The target is an OmpR/PhoB-type domain-containing protein from Pseudomonadota.

Target sequence: MKLLIGENHSCFDMYTLQGLMAAGMCIVRASSGVGLMQKLQRDRFDVVVLESGDLGGMTSRDVFLGVRSAGMQVPVLFLYNAAQRPPLPAPVPGTDQLCCPISLSVLLSHLQALEEGLPTLAADLHFRLADLDVDLDRHCASRAGCPLSLTEQEFRLLALLIRHQGRPVSLAAIGLALQDTSPDSAPERLELAIRQLREKVDEAHKVHLIHSTPDRGYVLEVS

Starting minibinder: SHGLPDELIRKLRREYHRFFGPEKDFEAFFRRYKSVEKLPEAYAFTFYDEDGDLVYIWVPKHQ

Computed backbone of the complex, before any changes:
């Protein structure tokens, strides 16, 4: 398998690169979206891997749209971290999206499935719990059919909770997902964000969906 | 030759043409040689391409 990897001057972990090579892969890097597209015009690649971040003034989504607009059908694997939205809001044929960190074995399995044209796990981008709707595709939410006016932080928090609906999410996991590392106000700022989200989601409704847990966590569920 | 055995260069040429096609100029590519890592089961080669980007090619010790 011949890989083309688009990255913003960050490398794969050296162990990951060696693992891919040991699986029989040839790896070509590109430091910009333009450079990546030029390589695709000159050579055949089996899969393109796009890291989140800046690819010479282009996002990974911009690069993907450019590739498809140029009529290239090469399979594309997006890599993103837990604090980011998936680059594509809805499942697209010939693509896959993986949240890092990821094990070598899972990465290899998804690369092989993409190369073979086999179905990959599609990310579910539309969630519903009772009368709460969250659309990760459109980056919007509603409660009882009424649009919620959420900040970016509040939307990311809601997205995390609804992906884990019915299962508690710890304050530490929330902090990691939101990349709030401010030591003096980190826990207070996170709890303020949760309180503001609860006011928007629950305050005007008889049924509350966001609940605190005894172990300093939060859960999105009916009851 | 960069101090590499002729048999290893022949294997590398074969791998290069497998990934990049028989029409590509291996000698021009090989001039952009950066390094090799000797591993228990293989040689892990690194090259620069014509754009200055890194290319990684794996050459198994056993075929």
């Amino acid at each position: 398998m011949k890989l083309l990897i688009g990255e913003n001057h960050s490398c794969f972990d050296m162990y990951t690169l060696q693992g891919l090579m040991a699986a029989g892969m040839c790896i070509v890097r590109a430091s910009s979206g333009v450079g990546l597209m030029q390589k695709l015009q000159r050579d055949r690649f089996d899969v393109v891997v796009l890291e989140s971040g800046d690819l010479g003034g282009m996002t990974s989504r911009d690069v993907f749209l450019g590739v498809r607009s140029a009529g290239m059908q090469v399979p594309v694997l997006f890599l993103y971290n837990a604090a980011q939205r998936p680059p594509l809001p809805a499942p697209v044929p010939g693509t896959d999206q993986l949240c890092c960190p990821i094990s070598l074995s899972v990465l290899l399995s998804h690369l092989q499935a993409l190369e073979e044209g086999l179905p990959t796990l599609a990310a579910d981008l539309h969630f519903r719990l009772a009368d709460l709707d969250v659309d990760l595709d459109r980056h919007c939410a509603s409660r009882a059919g009424c649009p919620l006016s959420l900040t970016e932080q509040e939307f990311r928090l809601l997205a995390l909770l609804i992906r884990h609906q019915g299962r508690p999410v710890s304050l530490a996991a929330i902090g990691l997902a939101l990349q709030d590392t401010s030591p003096d106000s980190a826990p207070e700022r996170l709890e303020l964000a949760i309180r503001q989200l609860r006011e928007k989601v629950d305050e005007a409704h008889k049924v509350h969906l966001i609940h605190s847990t005894p172990d300093r966590g939060y859960v999105l569920e009916v009851s | 030759s960069h101090g590499l055995p002729d048999e290893l260069i022949r294997k590398l040429r074969r791998e290069y043409h497998r990934f990049f096609g028989p029409e590509k100029d291996f000698e021009a590519f090989f001039r952009r040689y950066k390094s090799v890592e000797k591993l228990p089961e293989a040689y892990a080669f690194t090259f620069y391409d014509e754009d200055g980007d890194l290319v990684y090619i794996w050459v198994p010790k056993h075929q």

All structures and binding outcomes here are computed predictions, not measurements.

## Step 1: F19K/E50Q

Binder Phe19, in the first helix, rests on target Cys26, and loop residue Glu50 forms a salt bridge with target Arg42. Following F19K/E50Q, the binder is predicted to bind more weakly. Lys19 retains the Cys26 contact and hydrogen-bonds to the target's Gly24 backbone, while Gln50 only grazes Arg42. The lost aromatic ring may matter, but the mutations' effects cannot be separated.

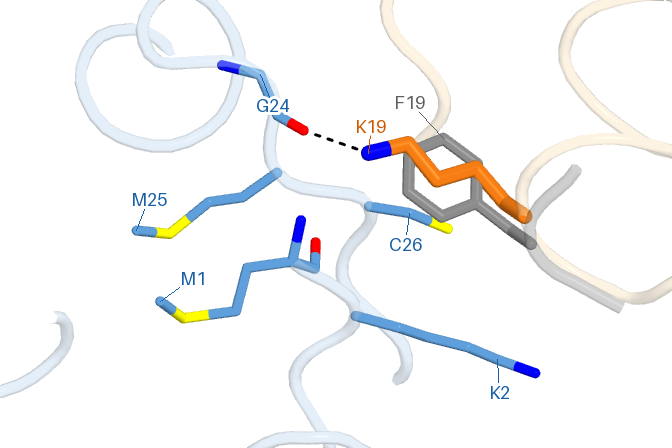
F19K near target Gly24 and Cys26, with the old side chain gray, the new one orange and target residues blue. Only one of the repeated predictions is pictured each time, with dashes for its possible hydrogen bonds; the text counts only contacts that most of the models share.

## Step 2: D53E/L54E

In the binder's third strand, Asp53 contacts target Arg29 and ion-pairs with target Lys39, while Leu54 lies against Arg29 and pairs with its backbone. D53E/L54E gives essentially no change in predicted affinity. Glu53 trades its salt bridge for hydrogen bonds to target Ser31, and Glu54 adds a salt bridge to Arg29, keeping the backbone pairing. Gains and losses may cancel.

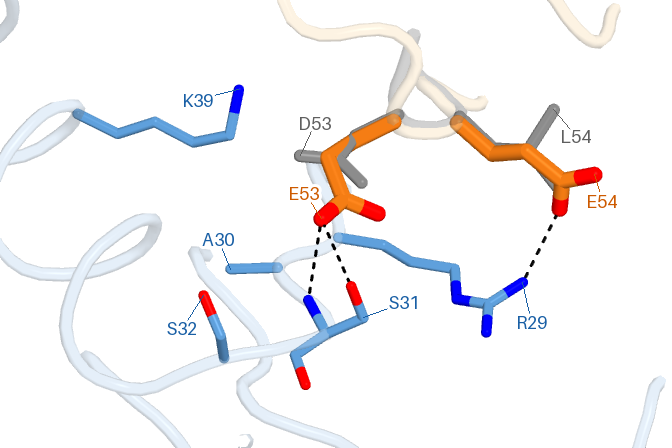
D53E/L54E beside target Arg29, Ser31 and Lys39.

## Step 3: A44V/Y56F

Binder Ala44, in the second strand, grazes target Met21. Tyr56, in the third, contacts target Met21, Ile27 and Arg29 and pairs with the Ile27 backbone. For predicted binding, A44V/Y56F is harmful. Phe56 preserves these contacts and Val44 presses on Met21, but binder Glu37 loses its hydrogen bond to target Gln18. The bulkier valine may shift the fit.

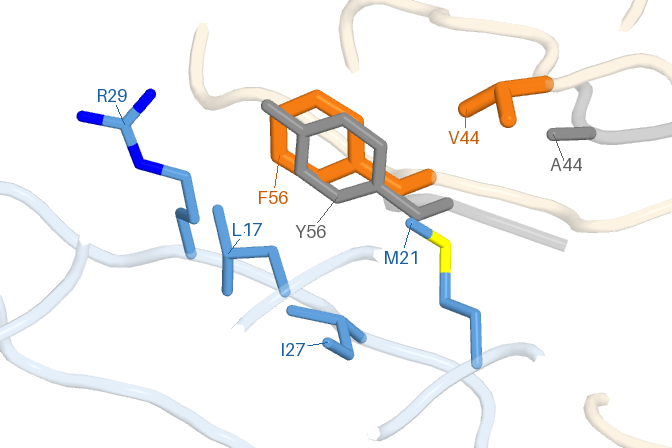
A44V/Y56F with target Met21, Ile27 and Arg29.

## Step 4: L39V/H62N

Neither binder Leu39, in the first strand, nor His62, near the C-terminus, touches the target consistently. If L39V/H62N is made, binding is expected to be comparable. The replacements also lack lasting contacts, which probably explains the tolerance.

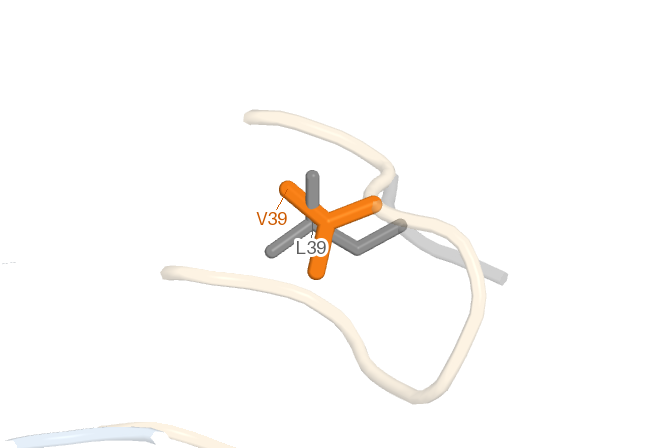
L39V, with no target residue close enough to draw.

## Step 5: F20D/L54I

Binder Phe20, in the first helix, covers target Lys2, Cys26 and Val28, and Leu54 adjoins target Arg29. Predicted binding after F20D/L54I deteriorates sharply, and the complex cannot be modelled reliably. Placing a carboxylate on a largely nonpolar patch is a plausible cause, though Ile54 may contribute.

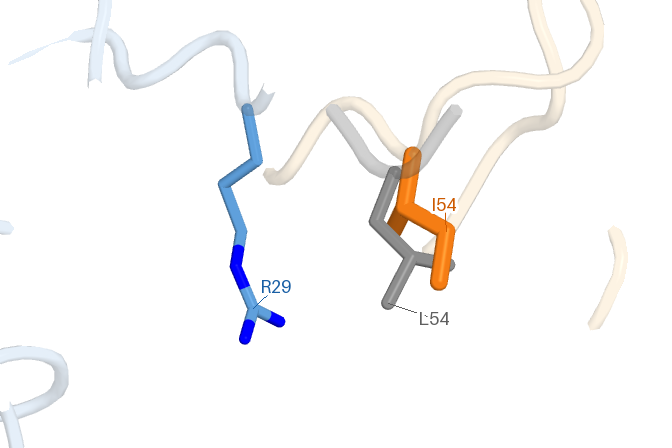
L54I beside target Arg29.

## Step 6: F20L/K24R

Binder Phe20 sits on the same patch, and loop residue Lys24 forms a salt bridge with target Asp43. Under F20L/K24R, predicted binding is far worse, with no dependable placement of the binder. Arginine conserves the charge, so suspicion falls on the loss of Phe20's broad, flat ring.

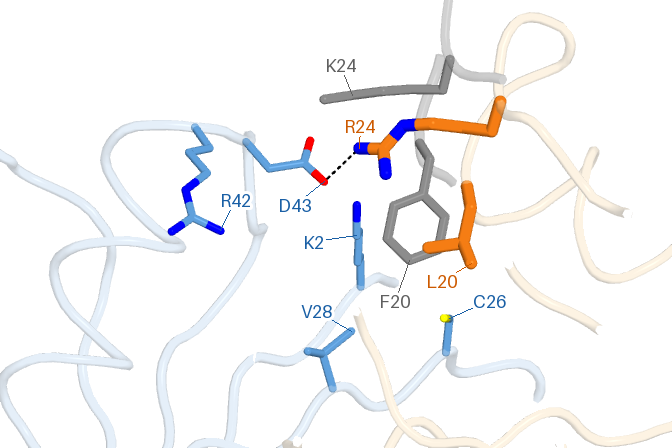
F20L/K24R near target Lys2, Cys26, Val28 and Asp43.

## Step 7: F19L/E50D

Binder Phe19 touches target Cys26, and Glu50 ion-pairs with target Arg42. Following F19L/E50D, the binder is predicted to bind much more weakly. Leu19 still meets Cys26, the shorter Asp50 loses Arg42, and binder Trp58 gains contact with target Gly24. A smaller surface at position 19 may hurt, but the contacts do not explain so large a drop.

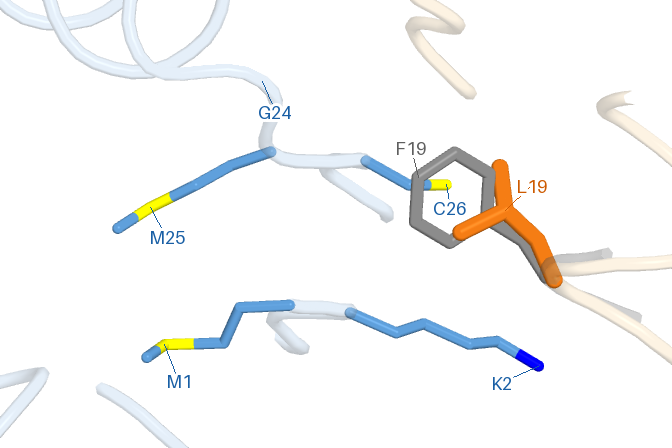
F19L near target Lys2 and Cys26.

## Step 8: D51S/Y56V

Binder loop residue Asp51 bridges target Lys39 and Arg42, while Tyr56 spans target Met21, Ile27 and Arg29. D51S/Y56V brings a large loss in predicted affinity and leaves the binding mode uncertain. Serine cannot form salt bridges and valine offers less surface, so either could be responsible.

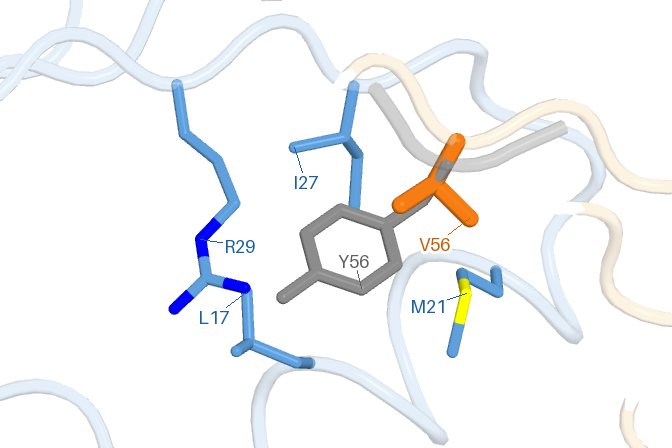
Y56V with target Met21, Ile27 and Arg29.

## Step 9: E50V/Y56F

Binder Glu50 pairs with target Arg42, and Tyr56 lies over target Met21, Ile27 and Arg29. For predicted binding, E50V/Y56F is largely inconsequential. Val50 only brushes Arg42, and Phe56 keeps the tyrosine's contacts. Both the salt bridge and the hydroxyl appear dispensable, pointing toward A44V in step 3 and the position 19 mutations in steps 1 and 7.

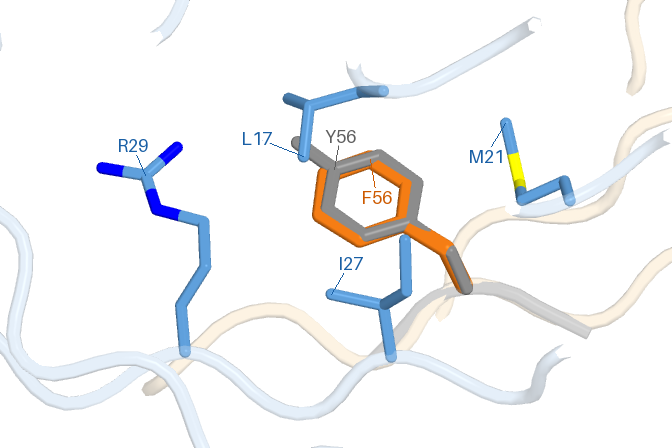
Y56F with target Met21, Ile27 and Arg29.

## Step 10: L54F/Y56I

Binder Leu54 and Tyr56 pair with the target's strand at Arg29 and Ile27, respectively. If L54F/Y56I is made, binding is expected to be far poorer. No trustworthy complex emerges. A bulky ring beside Arg29 might disturb the strand pairing, but neither mutation is isolated.

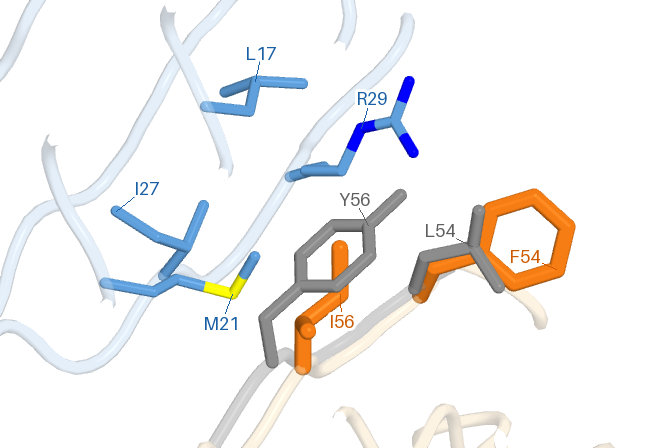
L54F/Y56I near target Met21, Ile27 and Arg29.

## Step 11: Y56K/W58K

Binder Tyr56 and Trp58, both in the third strand, share target Met21, and Trp58 also touches target Ala22. Predicted binding after Y56K/W58K deteriorates greatly. Lys58 hydrogen-bonds to the backbone of both residues. Lys56 keeps its backbone pairing but no longer packs against target Ile27 and brings positive charge near target Arg29. Repulsion and poorer hydrophobic cover are likely causes.

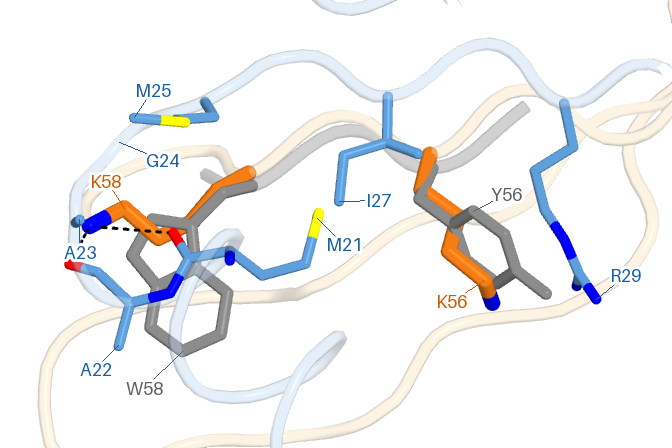
Y56K/W58K near target Met21, Ala22, Ile27 and Arg29.

## Step 12: F19W/L54E

Binder Phe19 contacts target Cys26, and Leu54 lies along target Arg29. Under F19W/L54E, predicted binding is better, and this variant becomes the incumbent. Trp19 spreads over target Met1, Lys2, Gly24, Met25 and Cys26, with a backbone hydrogen bond to Lys2, while Glu54 keeps its backbone pairing. Since L54E was part of a neutral pair in step 2, the larger ring is the likelier contributor.

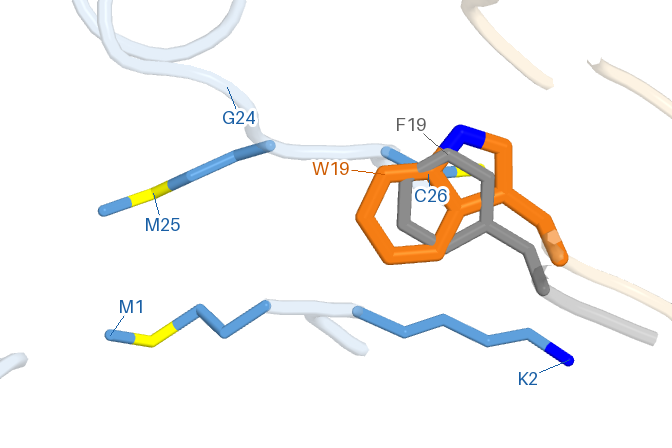
F19W with target Met1, Lys2, Gly24, Met25 and Cys26.

## Step 13: E50A/W58V

In the incumbent, Glu50 only skims target Arg42, and Trp58 contacts target Gln18, Met21 and Ala22. Following E50A/W58V, the binder is predicted to bind more strongly, and both mutations carry forward. Ala50 makes no lasting contact, Val58 retains Met21, and binder Leu39 now reaches Ala22. A compact residue at 58 may let the sheet settle against the target's helix.

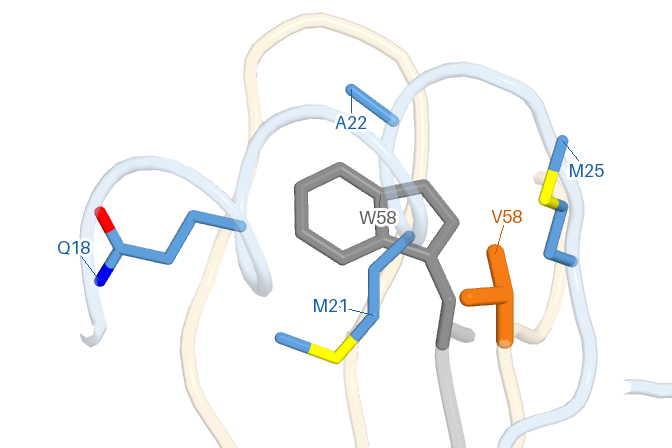
W58V beside target Gln18, Met21 and Ala22.

## Step 14: F20H/E37D

Binder Phe20 covers target Lys2, Cys26 and Val28, and Glu37, in the first strand, hydrogen-bonds to target Gln18. F20H/E37D produces a large loss in predicted affinity. His20 hydrogen-bonds to Lys2 but gives up the packing, and Asp37 loses Gln18. Together with steps 5 and 6, this suggests that position 20 needs a nonpolar aromatic ring.

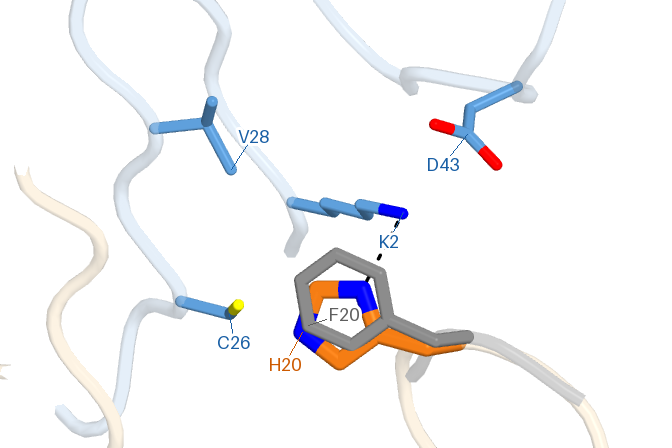
F20H near target Lys2, Cys26 and Val28.

## Step 15: K24I/L39I

Binder Lys24 ion-pairs with target Asp43, and binder Leu39 contacts target Met21 and Ala22. For predicted binding, K24I/L39I is harmful. Ile39 preserves its contacts while Ile24 makes none consistently, so the lost salt bridge is the probable cause.

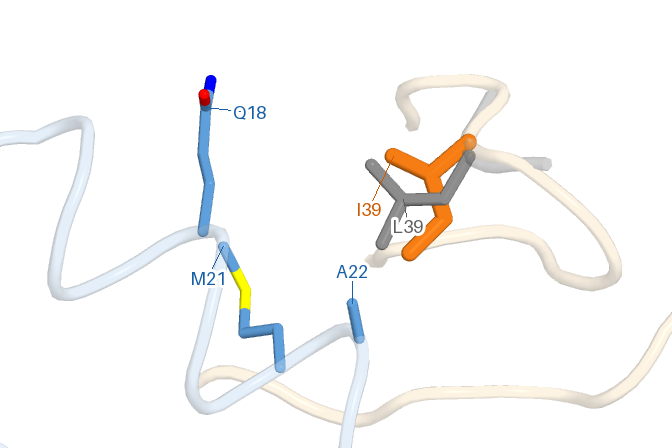
L39I beside target Met21 and Ala22.

## Step 16: E37M/Y56I

Binder Glu37 hydrogen-bonds to target Gln18. Tyr56 contacts target Leu17, Met21, Ile27 and Arg29, hydrogen-bonding to Arg29 and the Ile27 backbone. If E37M/Y56I is made, binding is expected to be better, and the variant replaces the incumbent. Met37 rests against Gln18, and Ile56 keeps the nonpolar contacts and backbone pairing but releases Arg29, against which binder Glu54 now packs. Binder Val58 gains target Gly24, while Leu39 loses Ala22.

Isoleucine may suit this nonpolar patch while freeing Arg29 for Glu54, although Met37 could account for the gain. The loss in step 10 therefore probably reflects L54F or the different background.

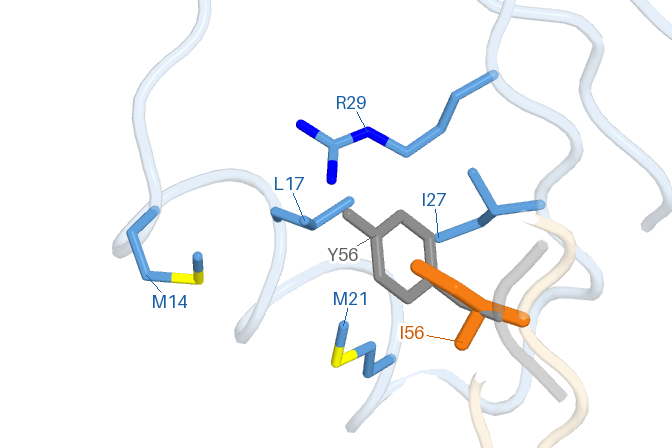
Y56I with target Leu17, Met21, Ile27 and Arg29.

## What the target wants from a binder

The best design carries F19W/E37M/E50A/L54E/Y56I/W58V. It is predicted to bind far better than the start, with a confidently modelled interface.

Final sequence: SHGLPDELIRKLRREYHRWFGPEKDFEAFFRRYKSVMKLPEAYAFTFYDADGDEVIIVVPKHQ

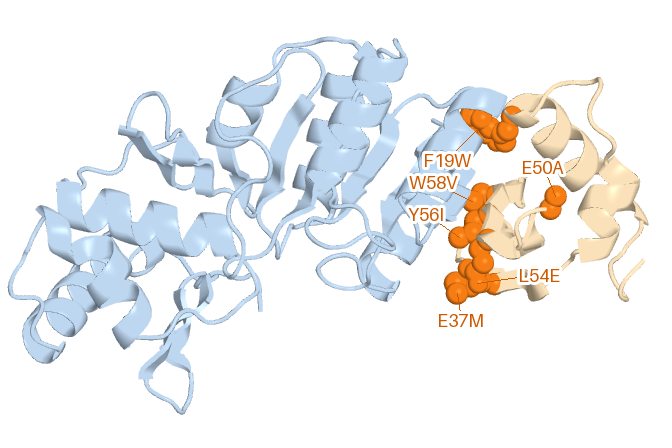
The final complex, with the target pale blue, the binder pale orange and mutated side chains as orange spheres.

The predictions favor a binder strand paired with the target's backbone at Ile27 and Arg29, with binder Val55 against target Val28. Alongside it, they favor large aromatics on the binder's helix: Trp19 over target Met1, Lys2 and Cys26, and Phe20 over Lys2, Cys26 and Val28. Around target Met21, they favor modest nonpolar side chains at binder positions 39, 44, 56 and 58, with Met37 against nearby target Gln18.

The preferred charges complement the target's. Binder Asp49, Asp51 and Asp53 meet target Lys39, Asp51 also meets Arg42, Glu54 meets Arg29, and binder Lys24 meets target Asp43. Position 50 appears not to need a charge.

Because mutations came in pairs, individual effects remain inferences. With that caveat, the predictions argue against smaller or polar residues at binder positions 19 and 20, lysines at 56 and 58, extra bulk at 44, phenylalanine at 54, and removing the charge at 24 or 51.